Interviewer: A tyrosine sits on a strand of this target, a thioredoxin family protein from Bacillaceae, just past two acidic residues. The binder is a nanobody.

Target: MTLQEWELSEFQENVEGKKTFAYYLYTPMCGTCQVASKMLEVAKELTPDFIIGKSDLNFVPLLANRYEVESVPCLIIFEDGYPIDKIYAFRSVPDLLEKLNREKL

Starting nanobody: QVQLVESGGGLVQAGGSLRLSCAASGITLSDYILAWYRQDPGKQRALVARIYPDGGTRYDDSVKGRFTISRDNAKNTVHLQMNSLKPEDTAVYYCNARNYFKSVDYWGQGTQVTVSS

Predicted complex (target, then binder):
Amino acid sequence: MTLQEWELSEFQENVEGKKTFAYYLYTPMCGTCQVASKMLEVAKELTPDFIIGKSDLNFVPLLANRYEVESVPCLIIFEDGYPIDKIYAFRSVPDLLEKLNREKL
Amino acid sequence: QVQLVESGGGLVQAGGSLRLSCAASGITLSDYILAWYRQDPGKQRALVARIYPDGGTRYDDSVKGRFTISRDNAKNTVHLQMNSLKPEDTAVYYCNARNYFKSVDYWGQGTQVTVSS
């Protein structure tokens, strides 16, 4: 299943709602982002209740500064509205599933 | 030199209580996310409880209603009140202080909790 593209307001609603989610930041000209996106789509299929959204960083440039995003692909883990981890290395689907495990976060 | 020092662990009978404490030096905990983790032999650390700067909390399902995490920013401490202890709660417990914006993740040395039947 494909990841839902979020506008900035949708991202803000998940933070303000104190949701637990993963937020994937990419750009269209990023070759490694296509591989990362496919891995996240498989991970989402395996944990369908876990909220995962994505945005093209070109449309949410303020978030790069706010969350200190240094490169794409980037996955930020939010717990109860707080950022708790930032991931740049998309090694494997099993590795991603472990990082989405709330008990390890 | 940042240090987190746990205390309050020990041996207790099932049904009993312990209060874990974690004191910080070298940092001020008020804007940190604070947590207690546990580690079983041969396993990775697992979250037990977390408390956010705004006072919000999160608990592992196995401890809900029995454990309470709290913070005292004035004393620069975080605590875990452990009630109705079970043998399954036996583990090494670690204090954790994390701040995403400072890119830091500090850990204590751990304190052993042993619950006998």

Numbering runs sequentially along each chain. How do they meet?

Designer: All structures and outcomes here are computed predictions, not measurements. That tyrosine, the target's Tyr82, lies against the binder's CDR1 and CDR2. CDR2 also meets the target's Glu79 and Asp80, CDR3 covers its Tyr67 and neighbouring strand residues, and the framework touches its tail. The starting nanobody is our first reference.

Interviewer: Take Tyr52→Gln + Asp54→Phe + Arg58→Tyr + Phe101→Arg.

Designer: That mutant ranks far worse, with no reliable placement. The three replaced CDR2 residues make hydrogen bonds and salt bridges around the target's Glu79, Asp80 and Tyr82, while CDR3's Phe101 rests on its Tyr67. Any of these losses could matter.

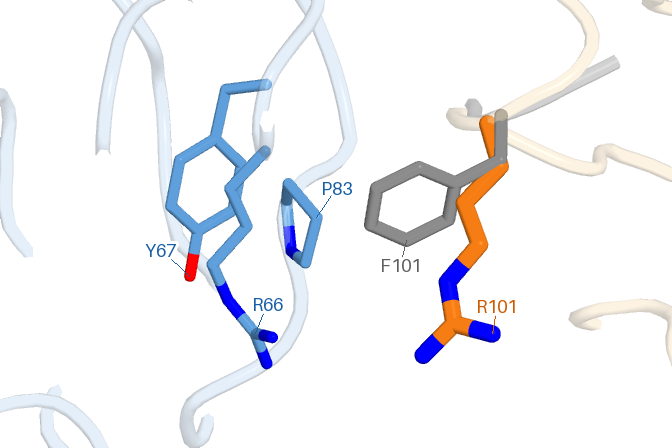
Phe101→Arg on the earlier pose near target Arg66, Tyr67 and Pro83, with the old side chain gray, the new orange and the target blue. Here and below, any dashes link polar atoms that lie close in one sampled model; the text goes by what most predictions agree on, which may be fewer bonds.

Interviewer: And Ile33→Val + Arg58→Tyr + Arg98→Ile + Tyr100→Gln?

Designer: Far worse, again without a dependable model. Arg58's charge pairs with the target's Glu79 and Asp80 go, as does the CDR3 ring covering its Tyr67, Ile76 and Pro83. Polar glutamine probably suits that greasy patch poorly.

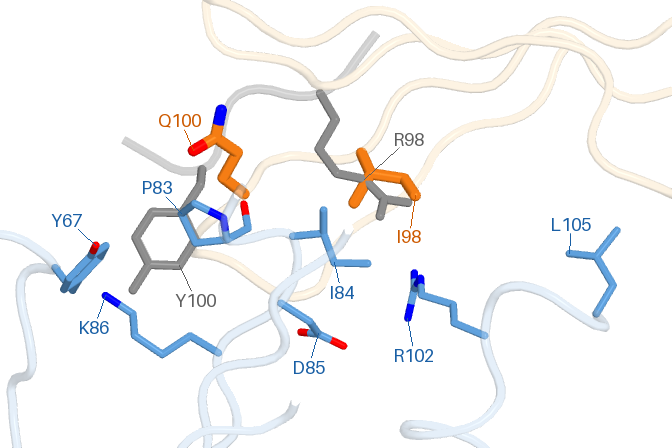
Tyr100→Gln and Arg98→Ile near target Tyr67, Pro83 and Ile84.

Interviewer: What about Asp31→Thr + Tyr100→Phe?

Designer: This ranks far better and becomes the reference. Phe100 gives up a hydrogen bond to the backbone of target Tyr67 but keeps the ring's other contacts, so the hydroxyl looks dispensable. CDR1's position 31 has no lasting contact either way, yet the credit cannot be divided.

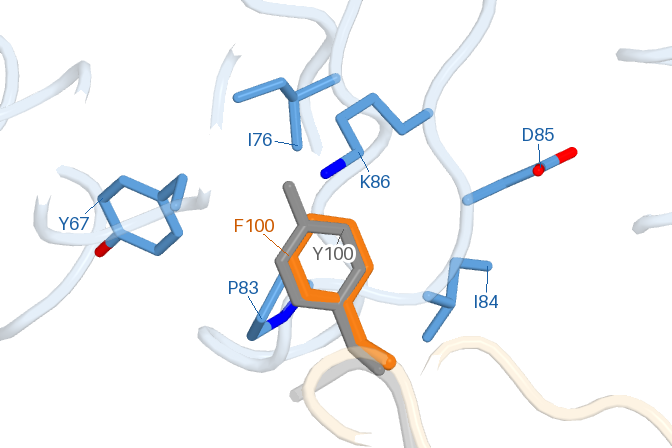
Tyr100→Phe among target Tyr67, Ile76, Pro83 and Lys86.

Interviewer: Next, Tyr52→Phe + Arg98→Tyr.

Designer: It ranks far worse. Phe52 still touches the target's Glu79 and Asp80 but has no hydroxyl to bond with them. Tyr98 loses arginine's hydrogen bond to the target's Ile84 backbone and salt bridge to its Glu103. Contact survives at both positions, but the polar partnerships do not.

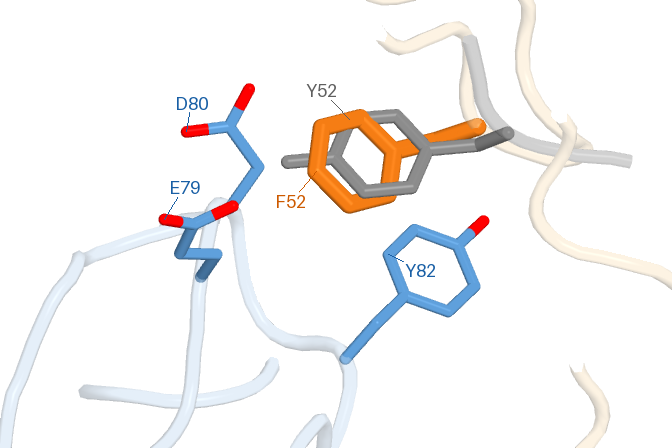
Tyr52→Phe beside target Glu79, Asp80 and Tyr82.

Interviewer: How does Tyr32→Val + Ile33→Phe + Leu34→Val + Asn99→Asp fare?

Designer: Better, and all four carry forward. In CDR1, Ile33 reaches only the target's Tyr82, whereas the larger Phe33 also reaches Pro83 and Ile84. The other three make no regular contact, and framework contacts with the target's tail rearrange, so the ring is just one possible cause.

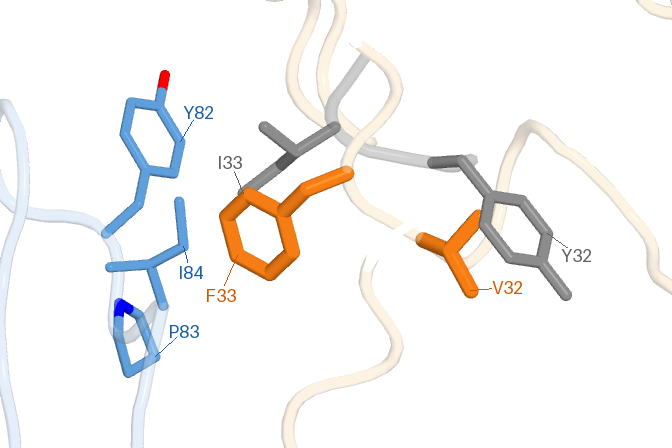
Ile33→Phe and Tyr32→Val near target Tyr82, Pro83 and Ile84.

Interviewer: Thr28→Asp + Tyr52→Arg + Phe100→Tyr + Ser103→Gly?

Designer: The mutant ranks far worse and cannot be placed with confidence. Thr28 and Ser103 have little contact to lose, and the starting nanobody docks with Tyr100. That points tentatively to losing Tyr52, although arginine might seem suited to the target's acids.

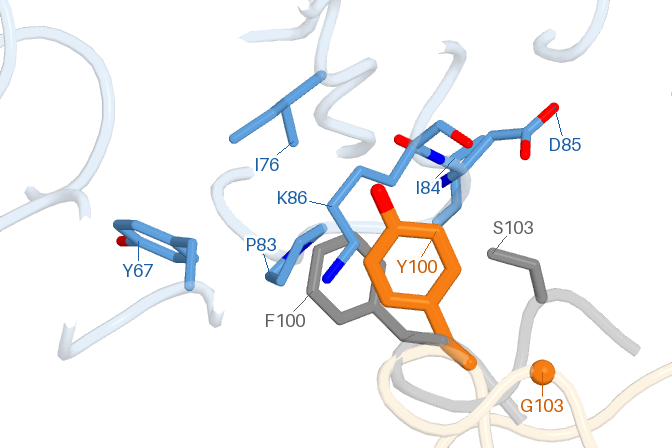
Phe100→Tyr and Ser103→Gly near target Tyr67, Pro83 and Lys86.

Interviewer: Consider Tyr52→Phe + Arg98→Ala.

Designer: Far worse. Phe52 keeps only the target's Tyr82, losing both hydrogen bonds to the acids. Arg98 in this reference bonds to the target's Ile84 backbone and pairs with its Asp85; short, neutral alanine does neither.

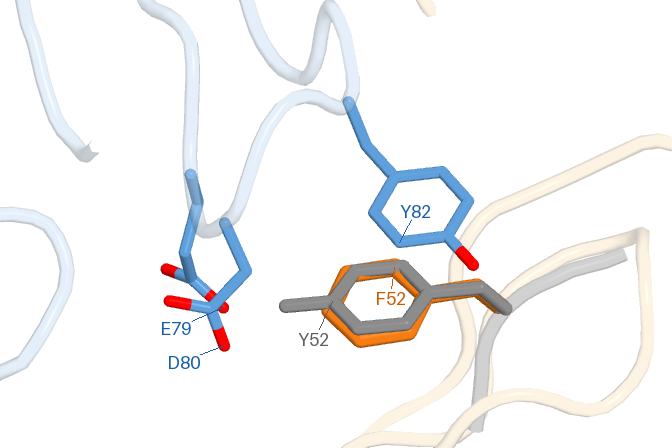
Tyr52→Phe near target Glu79, Asp80 and Tyr82.

Interviewer: Then Asp54→Leu + Gly56→Ala + Phe101→Asp + Ser103→Asp?

Designer: It ranks far worse, with no trustworthy arrangement. Leucine cannot make Asp54's hydrogen bond to the target's Tyr82. The new CDR3 aspartates may also be repelled by the target's nearby Glu68 and Asp85.

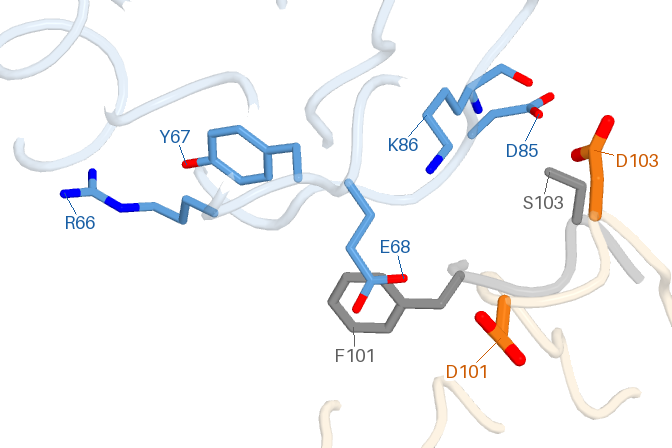
Phe101→Asp and Ser103→Asp on the earlier pose, near target Tyr67, Glu68 and Asp85.

Interviewer: What of Val32→Leu + Ser103→Asn?

Designer: That ranks better and takes over as reference. Ser103 only grazes the target's Lys86, while asparagine's longer amide hydrogen-bonds to its backbone. This plausibly helps, though Leu32, without steady contact, could contribute by shaping CDR1.

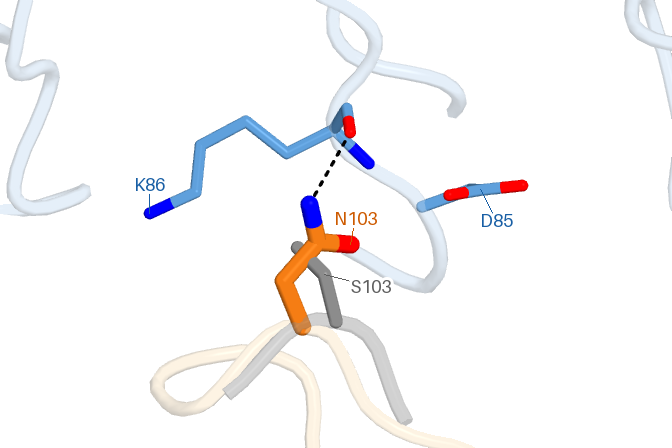
Ser103→Asn beside target Asp85 and Lys86.

Interviewer: Arg50→Gly + Tyr52→Lys + Arg98→Tyr + Asn103→Phe?

Designer: Far worse, and the binder shifts. Glycine removes CDR2's Arg50 salt bridge to the target's Glu79, and Tyr98 drops the one to Asp85. Lys52 pairs with the target's Asp80 and Phe103 settles against its Ile76 and Pro83, but the new contacts apparently do not compensate.

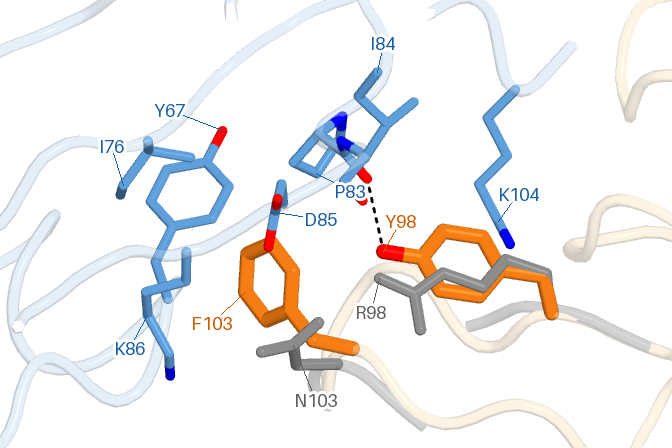
Arg98→Tyr and Asn103→Phe near target Pro83, Ile84 and Lys86, with the old binder laid onto the new pose.

Interviewer: How about Tyr52→Arg + Asp54→Gly?

Designer: This pair ranks far worse, leaving the docking uncertain. Both original side chains lie against the target's Tyr82 and make hydrogen bonds there or at the adjacent acids. Flexible arginine and glycine probably cannot reproduce that fit.

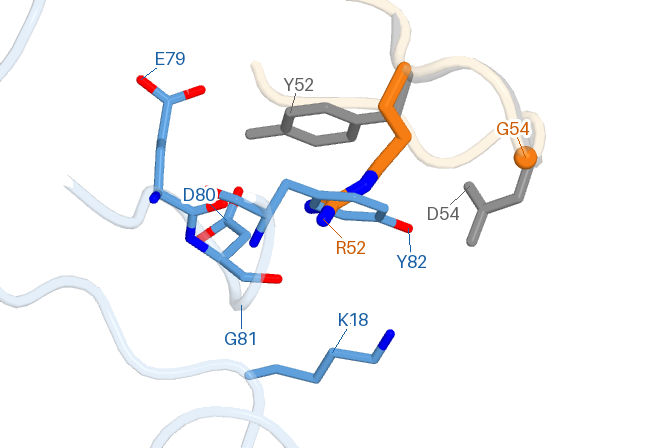
Tyr52→Arg and Asp54→Gly on the earlier pose, near target Glu79, Asp80 and Tyr82.

Interviewer: And Arg50→Gln + Tyr52→Ile?

Designer: Far worse too, with no credible complex. The target's Glu79 would lose both a charged partner and a hydrogen-bonding hydroxyl, a likely cost for a carboxylate at an interface.

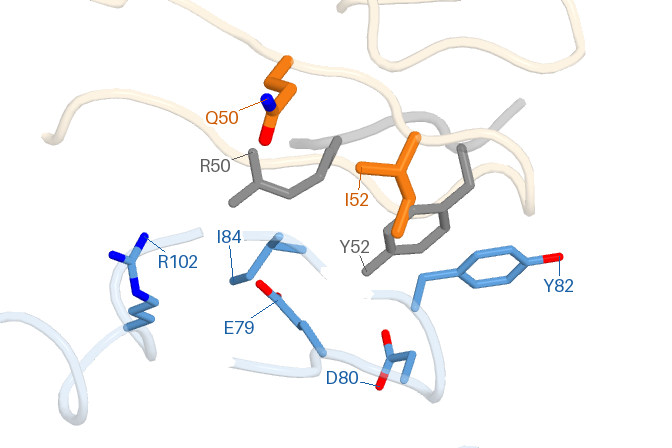
Tyr52→Ile and Arg50→Gln near target Glu79, Asp80 and Tyr82.

Interviewer: Take Leu32→Tyr + Phe33→Asn.

Designer: The mutant ranks worse. Asn33 keeps the target's Ile84 but loses the ring's contact with Tyr82. Position 32 still has no steady partner, and this pair alone cannot say which substitution costs more.

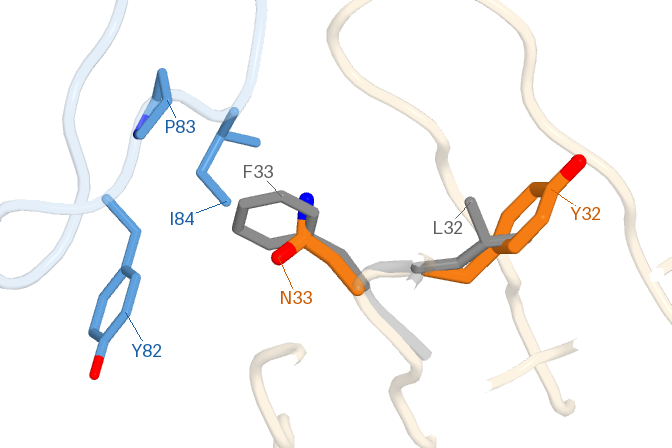
Phe33→Asn and Leu32→Tyr near target Tyr82, Pro83 and Ile84.

Interviewer: Tyr52→Asn + Phe101→Pro?

Designer: It ranks far worse, and its position is unresolved. Asparagine is probably too short to span the target's acids as Tyr52 does. Proline removes the ring lying on the target's Tyr67 and Glu68 and may distort CDR3.

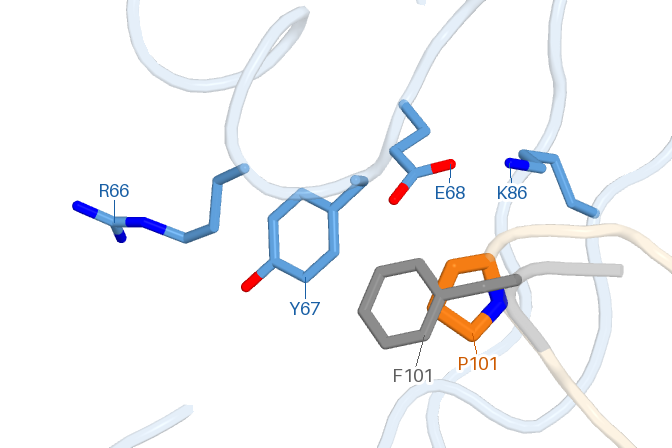
Phe101→Pro near target Arg66, Tyr67 and Glu68.

Interviewer: What happens with Leu32→Val + Phe33→Asn?

Designer: It ranks about the same, so the reference stays. Asn33 again loses the target's Tyr82, but here hydrogen-bonds to its Pro83 backbone. A ring at 33 therefore looks optional. Only position 32 separates this from the earlier Asn33 mutant, so valine suits that background better than tyrosine, perhaps through loop shape.

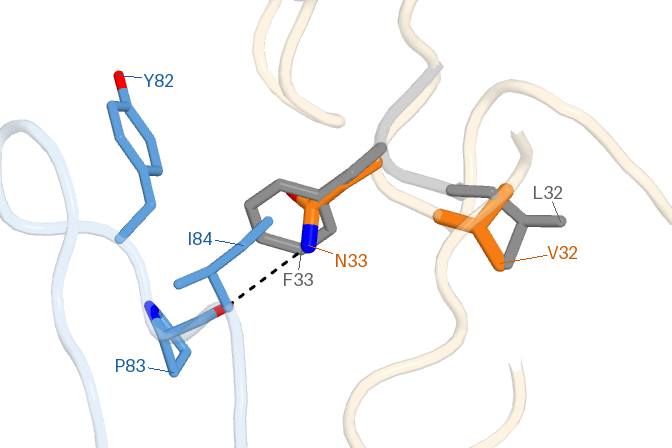
Phe33→Asn and Leu32→Val near target Tyr82, Pro83 and Ile84.

Interviewer: Arg58→Tyr + Asp105→Thr?

Designer: That ranks worse. Tyr58 gains a hydrogen bond to the target's Arg102 but surrenders salt bridges to its Glu79, Asp80 and Glu103. In CDR3, Thr105 loses aspartate's pairing with that same Arg102. Charge matching seems to count.

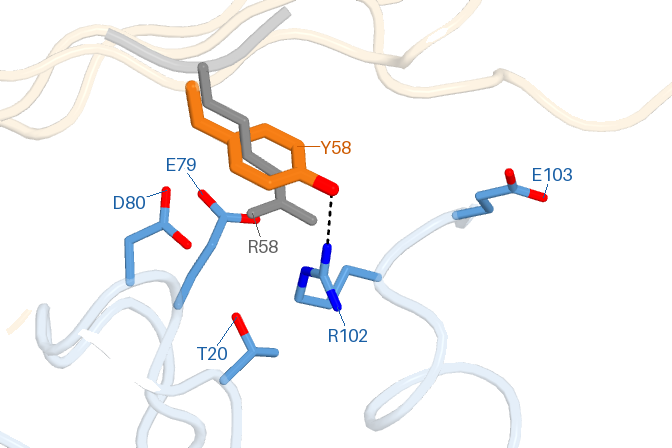
Arg58→Tyr near target Glu79, Asp80, Arg102 and Glu103.

Interviewer: And Tyr52→Thr + Asp105→Ile?

Designer: Far worse. Thr52 touches the target's Tyr82, but its short-reaching hydroxyl bonds to neither acid. Ile105 loses the salt bridge to the target's Arg102. The binder's Arg50 picks up target Asp80, seemingly not enough.

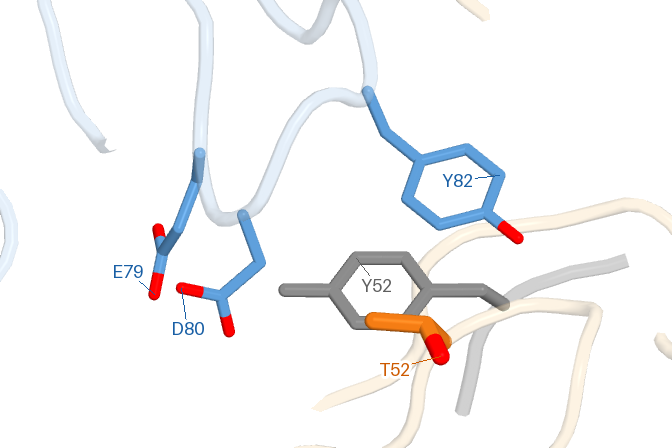
Tyr52→Thr beside target Glu79, Asp80 and Tyr82.

Interviewer: Phe33→Trp + Asp54→Glu + Phe100→Leu + Asp105→Met?

Designer: This ranks far worse. Leu100 no longer reaches the target's Tyr67 and Ile76, Glu54 loses the hydrogen bond to its Tyr82, and Met105 cannot pair with its Arg102. Trp33 gains a bond to the target's Pro83 backbone while leaving Tyr82. Several losses may add up.

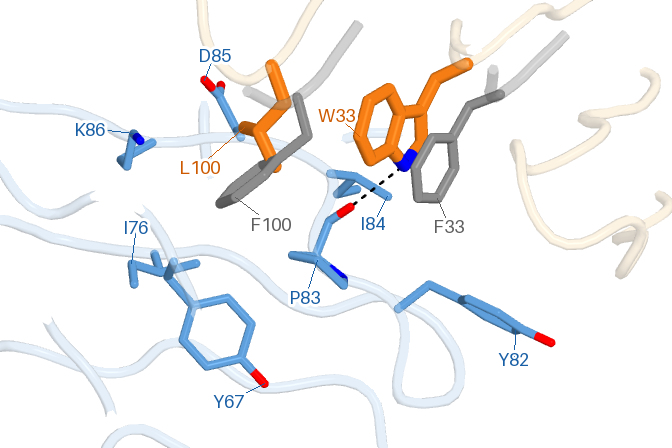
Phe100→Leu and Phe33→Trp near target Tyr67, Ile76, Tyr82 and Pro83.

Interviewer: What about Phe33→Leu + Arg58→Ile + Arg98→Met + Phe100→Leu?

Designer: It ranks far worse, with no convincing placement. Two rings shrink, and two arginines that pair with the target's acids turn nonpolar. Hydrophobic bulk alone appears a poor substitute.

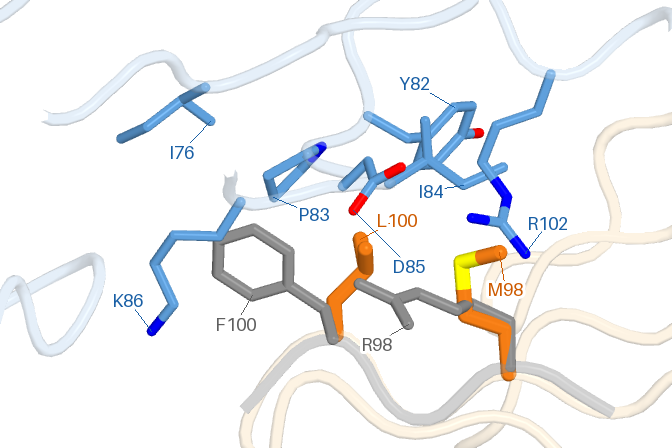
Phe100→Leu and Arg98→Met on the earlier pose, near target Ile76, Ile84 and Asp85.

Interviewer: Which design comes out on top?

Designer: The one carrying Asp31→Thr + Tyr32→Leu + Ile33→Phe + Leu34→Val + Asn99→Asp + Tyr100→Phe + Ser103→Asn. It ranks far better than the start, with a confidently predicted interface.

Final nanobody: QVQLVESGGGLVQAGGSLRLSCAASGITLSTLFVAWYRQDPGKQRALVARIYPDGGTRYDDSVKGRFTISRDNAKNTVHLQMNSLKPEDTAVYYCNARDFFKNVDYWGQGTQVTVSS

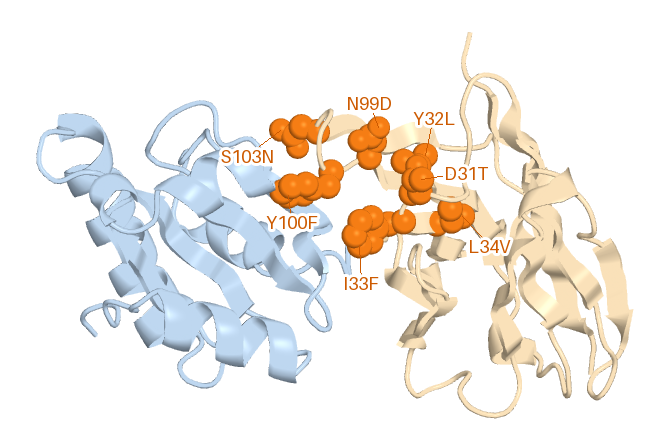
The whole final complex, target pale blue and binder pale orange, with side chains that differ from the start as orange spheres.

Interviewer: So what does this target want?

Designer: The predictions favor Tyr52, whose ring meets the target's Tyr82 while its hydroxyl reaches Glu79 and Asp80, with the binder's Asp54 also bonding to Tyr82. They favor arginines at binder positions 50, 58 and 98 against the target's acids, and Asp105 against its Arg102. CDR3 does best with phenylalanines at 100 and 101 around the target's Tyr67, and asparagine at 103 for its Lys86 backbone. Position 33 is more forgiving.

Because substitutions come in groups, each preference is an inference. Still, the models argue against replacing Tyr52, neutralizing the paired charges, shrinking the ring at 100, or placing acids at 101 and 103.